The chemical problem at this site on microsporidian ribosomal protein L24 was one of mixed character: hydrophobic side chains from helices, a strand and a loop lay among both acidic and basic residues. A binder had to cover the greasy surface without leaving the neighbouring charges stranded.

Target sequence: MKLNTSISSSRRKQRKKHFNAKSTDLTKQMTAPLSKALKEEIGIKRIPVRPNDIVLVRVGKYKKTEGKVVKVNRIARKICVEGVSITKKDGAVRYLGVHPSNLSIVRLSMEYDRNKVIEKIKGQ

Starting minibinder, 72 residues: GFLDRLADRMYEIFKEMGEDYDIEEFSRYFYRFYYRYEREIRELAKKYSEEEMMRILERRFREYVEERRRQQ

Computed backbone of the complex, before any changes:
């Protein structure tokens, strides 16, 4: 965590002051590890999550839930997964965003030339 | 898109052929198939509709799974 300026000034007294990490240095923040079988077949350890990937929730209340990625929320740093949600009283679905570090990718979507992204990660 | 539908369909075929219901084991068959036939898939897209491509690739995938089983 980086602190950009020290103060503290009046506006902050409490906690936290750091909330100013540079987003470009964190472009990998939305990556998740691949499952063991995918690591073996694809040859990479992690990849940025994309809608339509299938992921397994590794920890928490929804542990062992497999589901398709519906949305990647980079602002909140959360991933919305089918099956990880609450149905509100009016029938609307609210996703309970999951941090990418708590997921394992079990099937990659190959749309949008995903193969090129994979090759770039391999260091080619 | 088509590739996601292809993966969904091949998973159903994998289950129909008596493989265990395990998406990680499926991934071994699917991605090996995909990389082996990637160029053919691109060439088929120039000549055939998505429905025709799906039927052709379903047949290829069944043959691929059978071939792998015979090598065991």
């Amino acid at each position: 965590m980086k602190l950009n300026t020290s103060i503290s000034s009046s506006r902050r007294k409490q906690r936290k002051k750091h909330f100013n990490a540079k987003s470009t240095d964190l472009t990998k923040q939305m990556t998740a590890p691949l499952s063991k079988a995918l690591k073996e077949e694809i040859g990479i350890k992690r990849i940025p999550v994309r809608p339509n990937d299938i992921v397994l929730v590794r920890v928490g209340k929804y542990k062992k839930t497999e589901g398709k990625v519906v949305k990647v929320n980079r602002i909140a740093r959360k991933i919305c997964v089918e099956g990880v949600s609450i149905t509100k009283k009016d029938g609307a679905v609210r996703y309970l965003g999951v941090h990418p570090s708590n997921l394992s990718i079990v099937r990659l979507s190959m749309e949008y030339d995903r193969n090129k992204v994979i090759e770039k990660i391999k260091g080619q | 898109g088509f590739l996601d539908r292809l993966a969904d369909r091949m998973y159903e075929i994998f289950k129909e052929m008596g493989e265990d219901y395990d998406i990680e084991e499926f991934s071994r068959y699917f991605y090996r198939f995909y990389y082996r036939y990637e160029r053919e898939i691109r060439e088929l897209a120039k000549k055939y509709s998505e429905e025709e491509m799906m039927r052709i690739l379903e047949r290829r995938f069944r043959e691929y799974v059978e071939e792998r089983r015979r090598q065991q």

Every structure and binding effect described here was computed, not measured. Each mutant was built from, and compared with, the best design up to that point, called the baseline. Replacements always refer to the binder.

## Mutant 1: L3H+D4T

In the binder's first helix, L3 lay against target M110 and E111, while D4 hydrogen-bonded to target S109. Both backbones bonded to E111. L3H+D4T was expected to weaken the complex greatly, and no reliable binding pose emerged. Histidine may have covered methionine poorly, or threonine may have failed to replace aspartate's bond; the pair could not be separated.

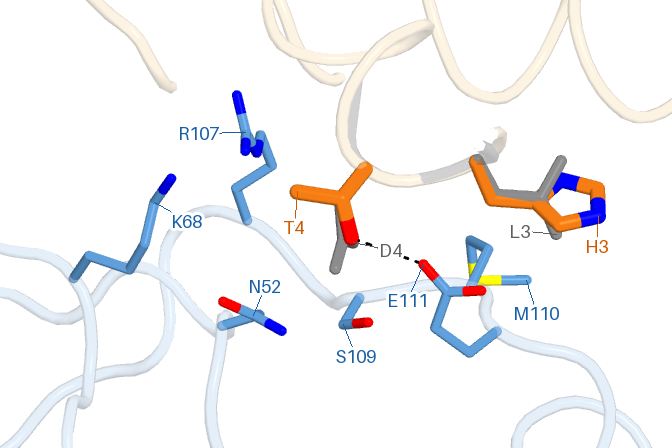
L3H+D4T near target S109, M110 and E111, with old side chains gray, new ones orange and target residues blue. Throughout, dashed lines are the polar contacts of just the one model drawn; the text counts only contacts that most of the models share.

## Mutant 2: Y31N+R32K

In the second helix, Y31 touched target L38, I42, L108 and M110 and hydrogen-bonded to the L108 backbone. R32 formed a salt bridge with target E41. Y31N+R32K was a far weaker predicted binder than the baseline, with no dependable placement. Lysine preserved the charge, so the likelier cause was trading a broad ring for a small polar amide in hydrophobic surroundings.

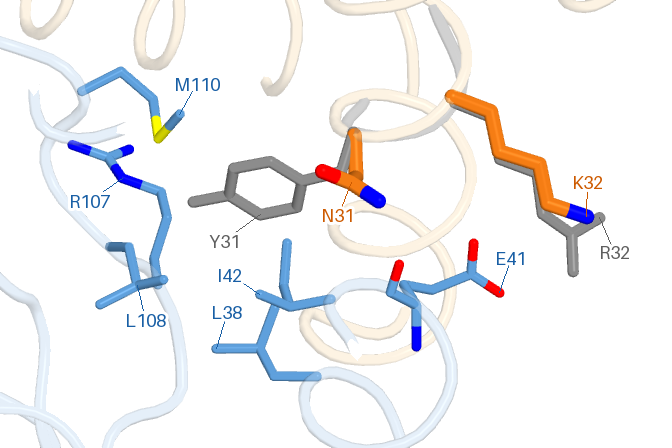
Y31N+R32K laid onto the earlier pose, beside target L38, E41, I42, L108 and M110.

## Mutant 3: G1P+F2H

At the binder's N-terminus, G1 and F2 both made backbone hydrogen bonds to target E111. Predicted affinity fell sharply following G1P+F2H, and the model could not settle on a pose. Proline restricts the backbone and alters its hydrogen-bond donors, which might have disturbed the approach to E111, though histidine could also have contributed.

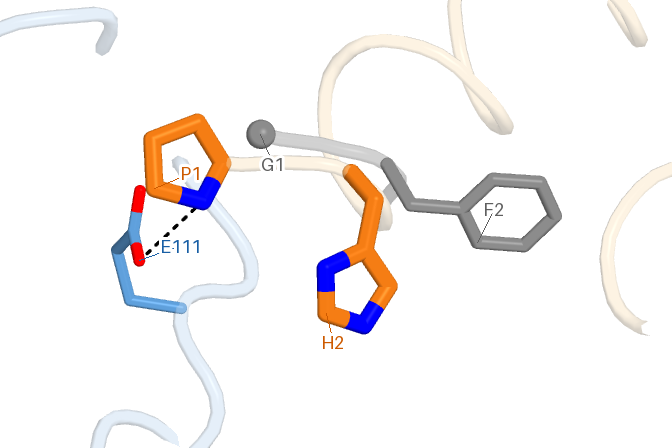
G1P+F2H beside target E111.

## Mutant 4: R69L

R69, in the binder's third helix, had no persistent contact with the target. According to the prediction, R69L bound far worse than the baseline. Leucine made no lasting contact either, yet binder G1, E24 and Y35 lost interactions with target E111, S35 and N115, respectively. Local contacts did not explain this; an effect on the binder's own fold was possible.

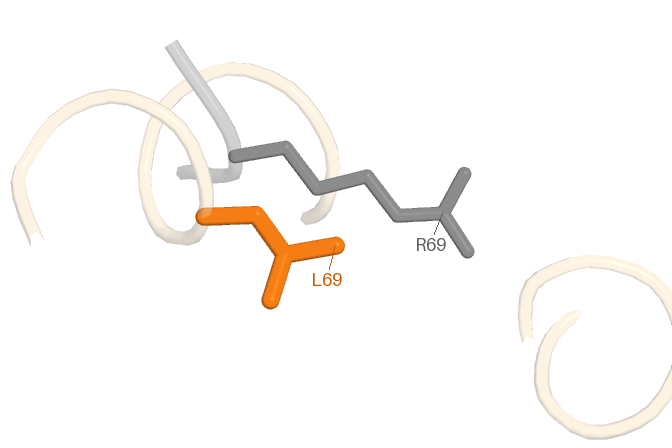
R69L, with no target residue close enough to be drawn.

## Mutant 5: E24I

E24, early in the second helix, rested against target S35 and A37. E24I was expected to weaken the complex. Isoleucine touched target V106 instead, and binder R28 lost its packing against target E41. A bulky, beta-branched side chain may have fitted awkwardly here and shifted the helix.

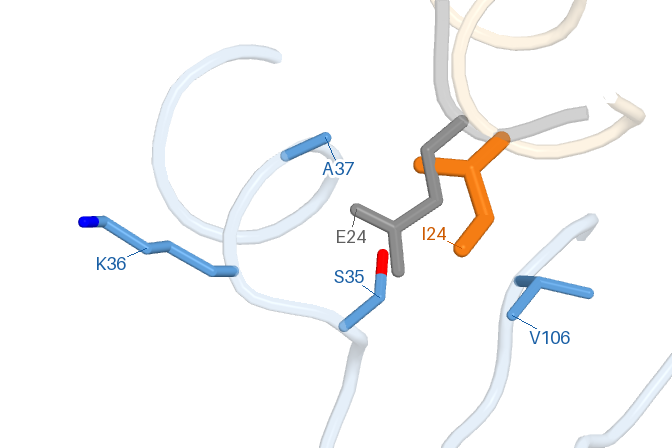
E24I near target S35, K36, A37 and V106.

## Mutant 6: D20P+Y35M

D20 sat in a binder loop without lasting target contact. Y35, in the second helix, touched target I42 and N115 and hydrogen-bonded to the latter. D20P+Y35M was modelled as about equally effective, and the baseline was retained.

P20 stayed clear and M35 only grazed N115. Binder Y31 lost its bond to target L108, but binder A7 gained one to target R107, and binder Y11 reached target I54 and E66. Gains and losses may have cancelled.

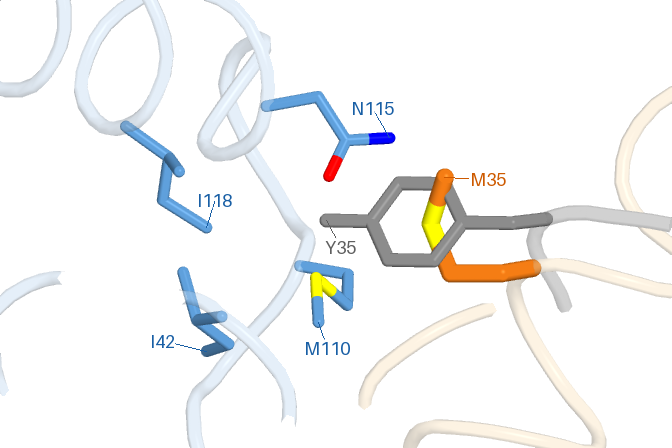
Y35M near target I42, M110, N115 and I118.

## Mutant 7: F2Y+R32M

F2 engaged target E111 through its backbone, and R32 both leaned on and ion-paired with target E41. Computed affinity decreased following F2Y+R32M. Y2 kept the backbone bond, while M32 touched E41 without pairing with it. Binder R28 switched its salt bridge from target E40 to E41, and binder Y31 lost contacts. Removing a positive charge opposite these glutamates was the more evident liability, although it was not tested alone.

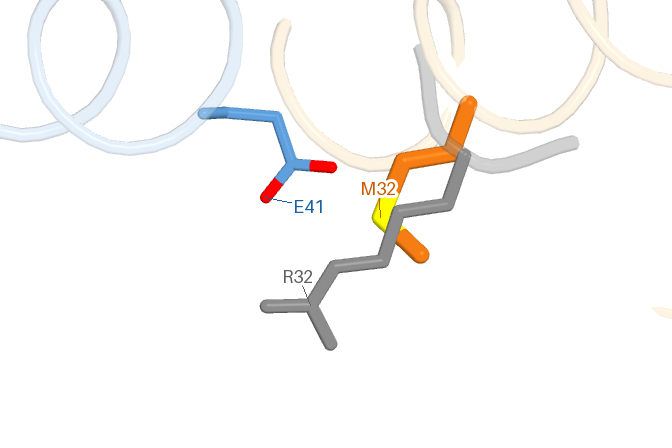
R32M beside target E41.

## Mutant 8: Y21E+F30W

Neither Y21, in the loop before the second helix, nor F30, within that helix, touched the target consistently. The prediction had Y21E+F30W binding better, and it became the baseline. Neither new residue made steady contact at this stage, and binder E38 lost its hydrogen bond to target N115. The contacts therefore left the gain unexplained, and neither replacement could be credited individually.

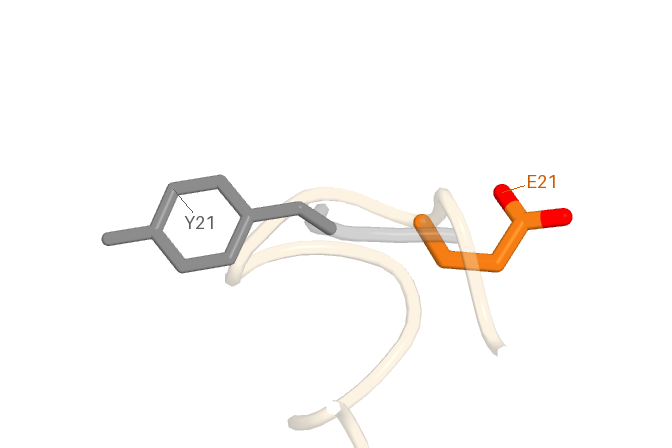
Y21E, with no target residue near enough to appear.

## Mutant 9: L3F+D4R

L3 still lay against target M110 and E111. D4 now hydrogen-bonded to target N52 as well as S109, close to the like charge of E111. L3F+D4R was expected to weaken the complex severely, and it yielded no trustworthy pose. Arginine might seem a natural partner for E111, but target K68 and R107 were also nearby. Their repulsion, lost hydrogen bonds or the bulk of either new residue could have been responsible.

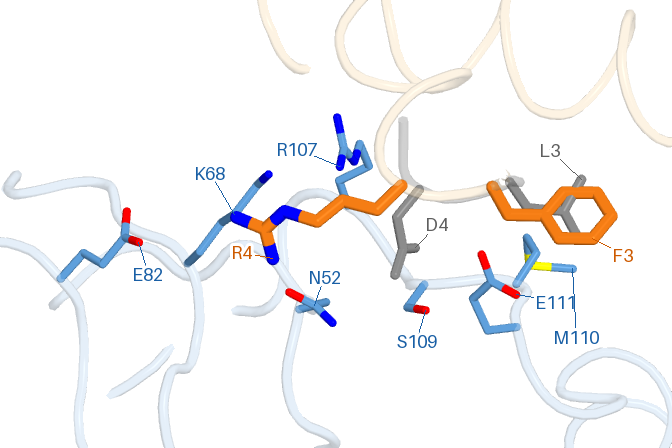
L3F+D4R laid onto the earlier pose, near target N52, K68, R107, S109, M110 and E111.

## Mutant 10: D4Y+Y35L

D4 bonded to target N52 and S109, and Y35 to target N115. D4Y+Y35L was a much weaker binder than the baseline in the model. Y4 lay against target N52, I54 and K68 without those hydrogen bonds, and L35 scarcely reached N115. Binder F2 and L3 lost their backbone bonds to target E111, and binder D8 its bridge to target K68.

Because Y35M had been tolerated alongside D20P, suspicion fell mainly on Y4, whose ring may have displaced the start of the first helix.

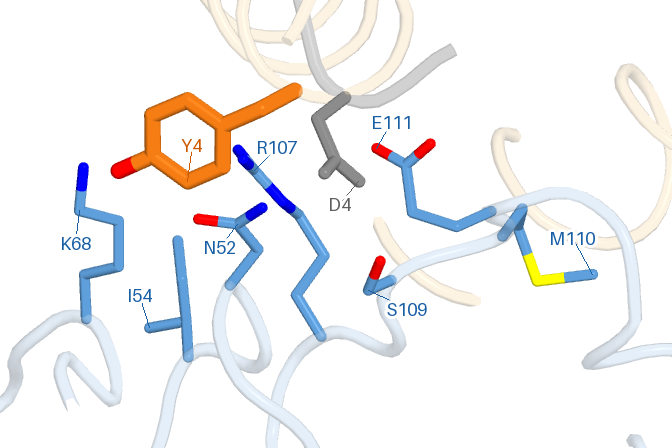
D4Y among target N52, I54, K68, R107, S109 and E111.

## Mutant 11: S27D+Y31F

S27, in the second helix, hydrogen-bonded to the backbone of target V106. Y31 covered target L38, I42, R107, L108 and M110 and bonded to the L108 backbone. Predicted affinity dropped steeply following S27D+Y31F, leaving no credible pose. Phenylalanine lacks tyrosine's hydroxyl, and aspartate would press a charge against backbone carbonyls and hydrophobic surface. Either could have mattered.

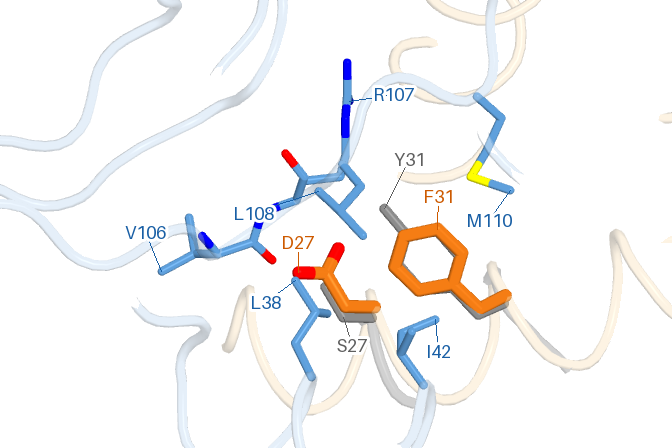
S27D+Y31F laid onto the earlier pose, near target L38, I42, V106, R107, L108 and M110.

## Mutant 12: M10L+E24A

M10, in the first helix, had no regular target contact, whereas E24 touched target S35 and A37 and hydrogen-bonded to S35. According to the prediction, M10L+E24A bound better than the baseline, which it replaced.

L10 remained off the interface, and A24 lightly brushed target S35, A37 and V106. Binder F26 gained contact with target R107 and binder S27 with target L38, while binder Y31 and Y35 lost hydrogen bonds. Small, helix-favoring alanine may have let the helix settle where isoleucine had not, though L10 could have helped internally.

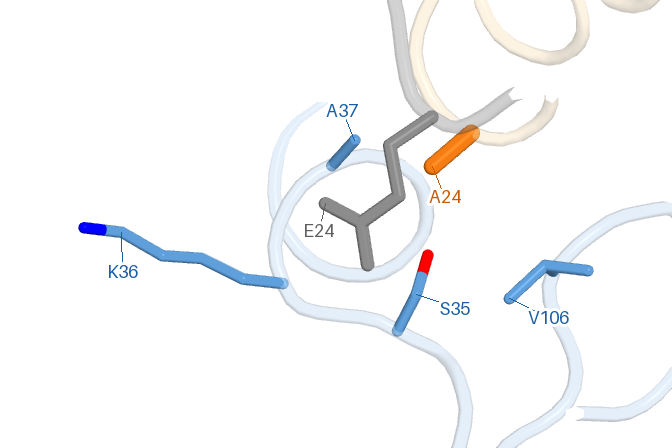
E24A near target S35, K36, A37 and V106.

## Mutant 13: S27G

S27 now touched target L38 and R107 while still bonding to the V106 backbone. S27G was expected to strengthen the complex, and it was carried forward as the baseline.

Glycine gave up the bond and only skimmed those residues. However, binder W30 gained a hydrogen bond to the target L108 backbone, binder I23 reached target E66, and binder Y31 reached target I118. Removing the side chain probably let the helix sit closer, an interpretation also consistent with the poor result for the aspartate-containing mutant.

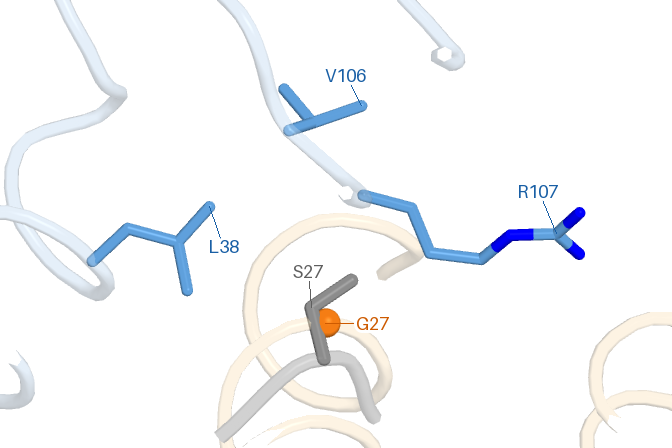
S27G facing target L38, V106 and R107.

## Mutant 14: D22G+I23H

Loop residue D22 had no stable target contact. I23, at the start of the second helix, rested on target I54, E66 and V106. D22G+I23H was a weaker predicted binder than the baseline.

G22 made no steady contact, and H23 touched target I54, V106 and R107. Binder Y31 and Y35 regained hydrogen bonds, but binder A7, A24 and R28 lost packing. Histidine may have suited the hydrophobic strand surface less well, or glycine may have loosened the loop.

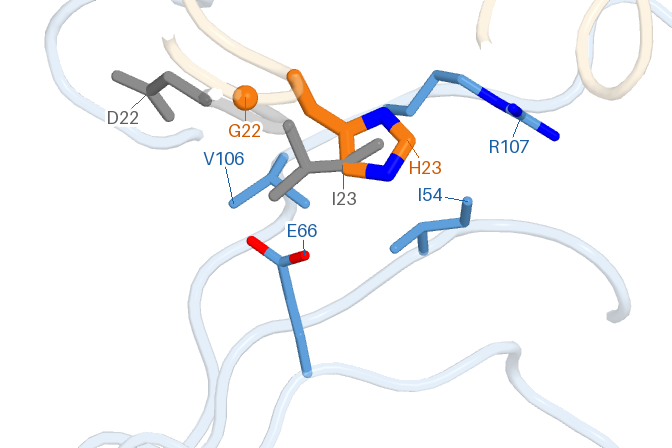
D22G+I23H near target I54, E66, V106 and R107.

## Mutant 15: W30Y

W30 by now lay across target R107 and M110 and hydrogen-bonded to the L108 backbone. Modelled affinity decreased following W30Y. Tyrosine made only slight contact with M110, and binder I23, A24 and F26 lost contacts, although binder Y31 took over the bond to L108. This single replacement suggested that the indole's breadth and NH donor suited the site better than a phenol.

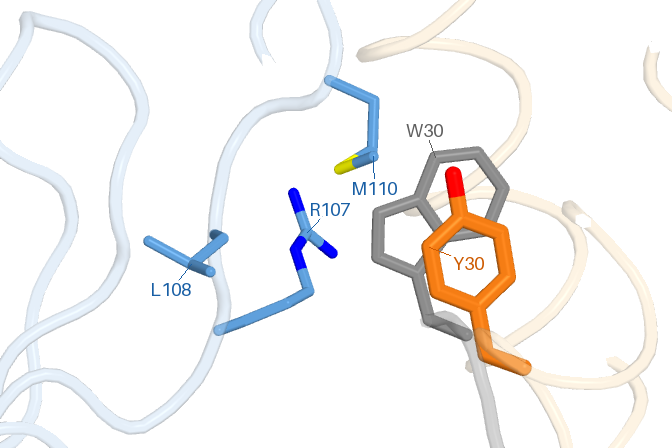
W30Y beside target R107, L108 and M110.

## Mutant 16: F2L+D8Q

F2 bonded to target E111 through its backbone, and D8, in the first helix, formed salt bridges with target K68 and R107. The prediction had F2L+D8Q binding worse than the baseline. L2 preserved the backbone bond, whereas Q8 offered only a hydrogen bond to R107. A neutral amide was probably a poor substitute for a carboxylate between basic residues, although a cost from F2L was not excluded.

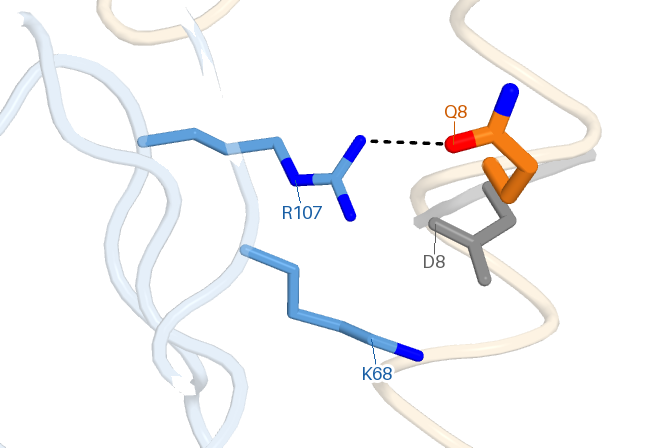
D8Q facing target K68 and R107.

## Mutant 17: D8W+Y34W

D8 paired with target K68 and R107, while Y34, in the second helix, touched target M110 and N115. D8W+Y34W was expected to weaken the complex greatly.

W34 kept the same partners, and W8 lay against target I54 and R107 without the salt bridges. Binder Y31 also lost target I118, and binder R42 lost its bridge to target D113. The missing charge at position 8 fitted the glutamine result, but added bulk at either position might have deepened the loss.

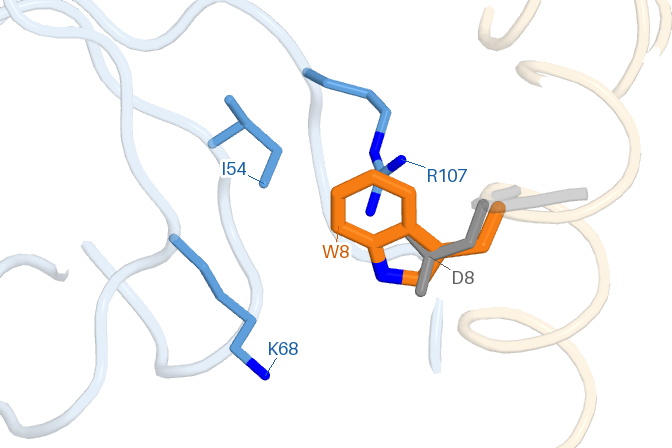
D8W near target I54, K68 and R107.

## What the target favored

The best design was mutant 13, which combined M10L+Y21E+E24A+S27G+F30W. It was predicted to bind far better than the starting design, with a confidently modelled interface.

Final sequence: GFLDRLADRLYEIFKEMGEDEDIAEFGRYWYRFYYRYEREIRELAKKYSEEEMMRILERRFREYVEERRRQQ

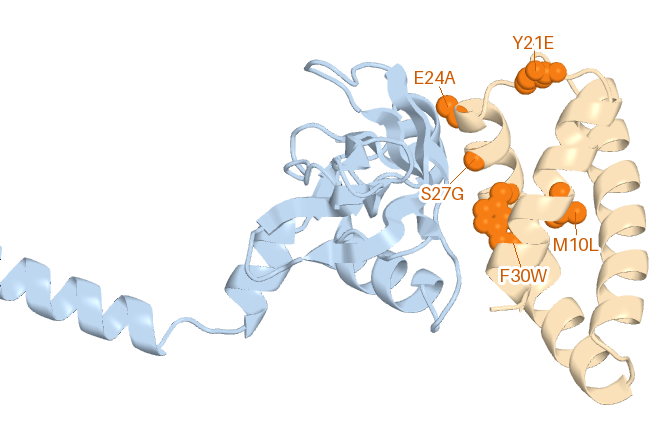
The final complex, with the target pale blue, the binder pale orange and side chains that differ from the start as orange spheres.

In the first helix, the predictions favored keeping the N-terminal backbone bonded to target E111, with leucine at binder position 3 against target M110. They also favored aspartate at position 4 for target N52 and S109, and an acid at position 8 for target K68 and R107. These preferences all came from paired replacements.

In the second helix, they favored small residues at binder positions 24 and 27, flanked by larger hydrophobic ones: isoleucine at 23 over target I54 and V106, tryptophan at 30 across target R107 to M110, and tyrosine at 31 against target I42, M110 and I118. Glycine at 27 and tryptophan at 30 had the most direct support, from single replacements. Binder arginines 28 and 32 complemented target E40 and E41, while binder position 35 appeared more dispensable.

The predictions argued against proline at the binder's N-terminus, bulk at positions 4 and 24, charge at 27, a small polar residue at 31, and neutralizing 8 or 32, though most of these were not isolated. They also cautioned against treating noncontacting positions as free, since R69L alone carried a large predicted cost.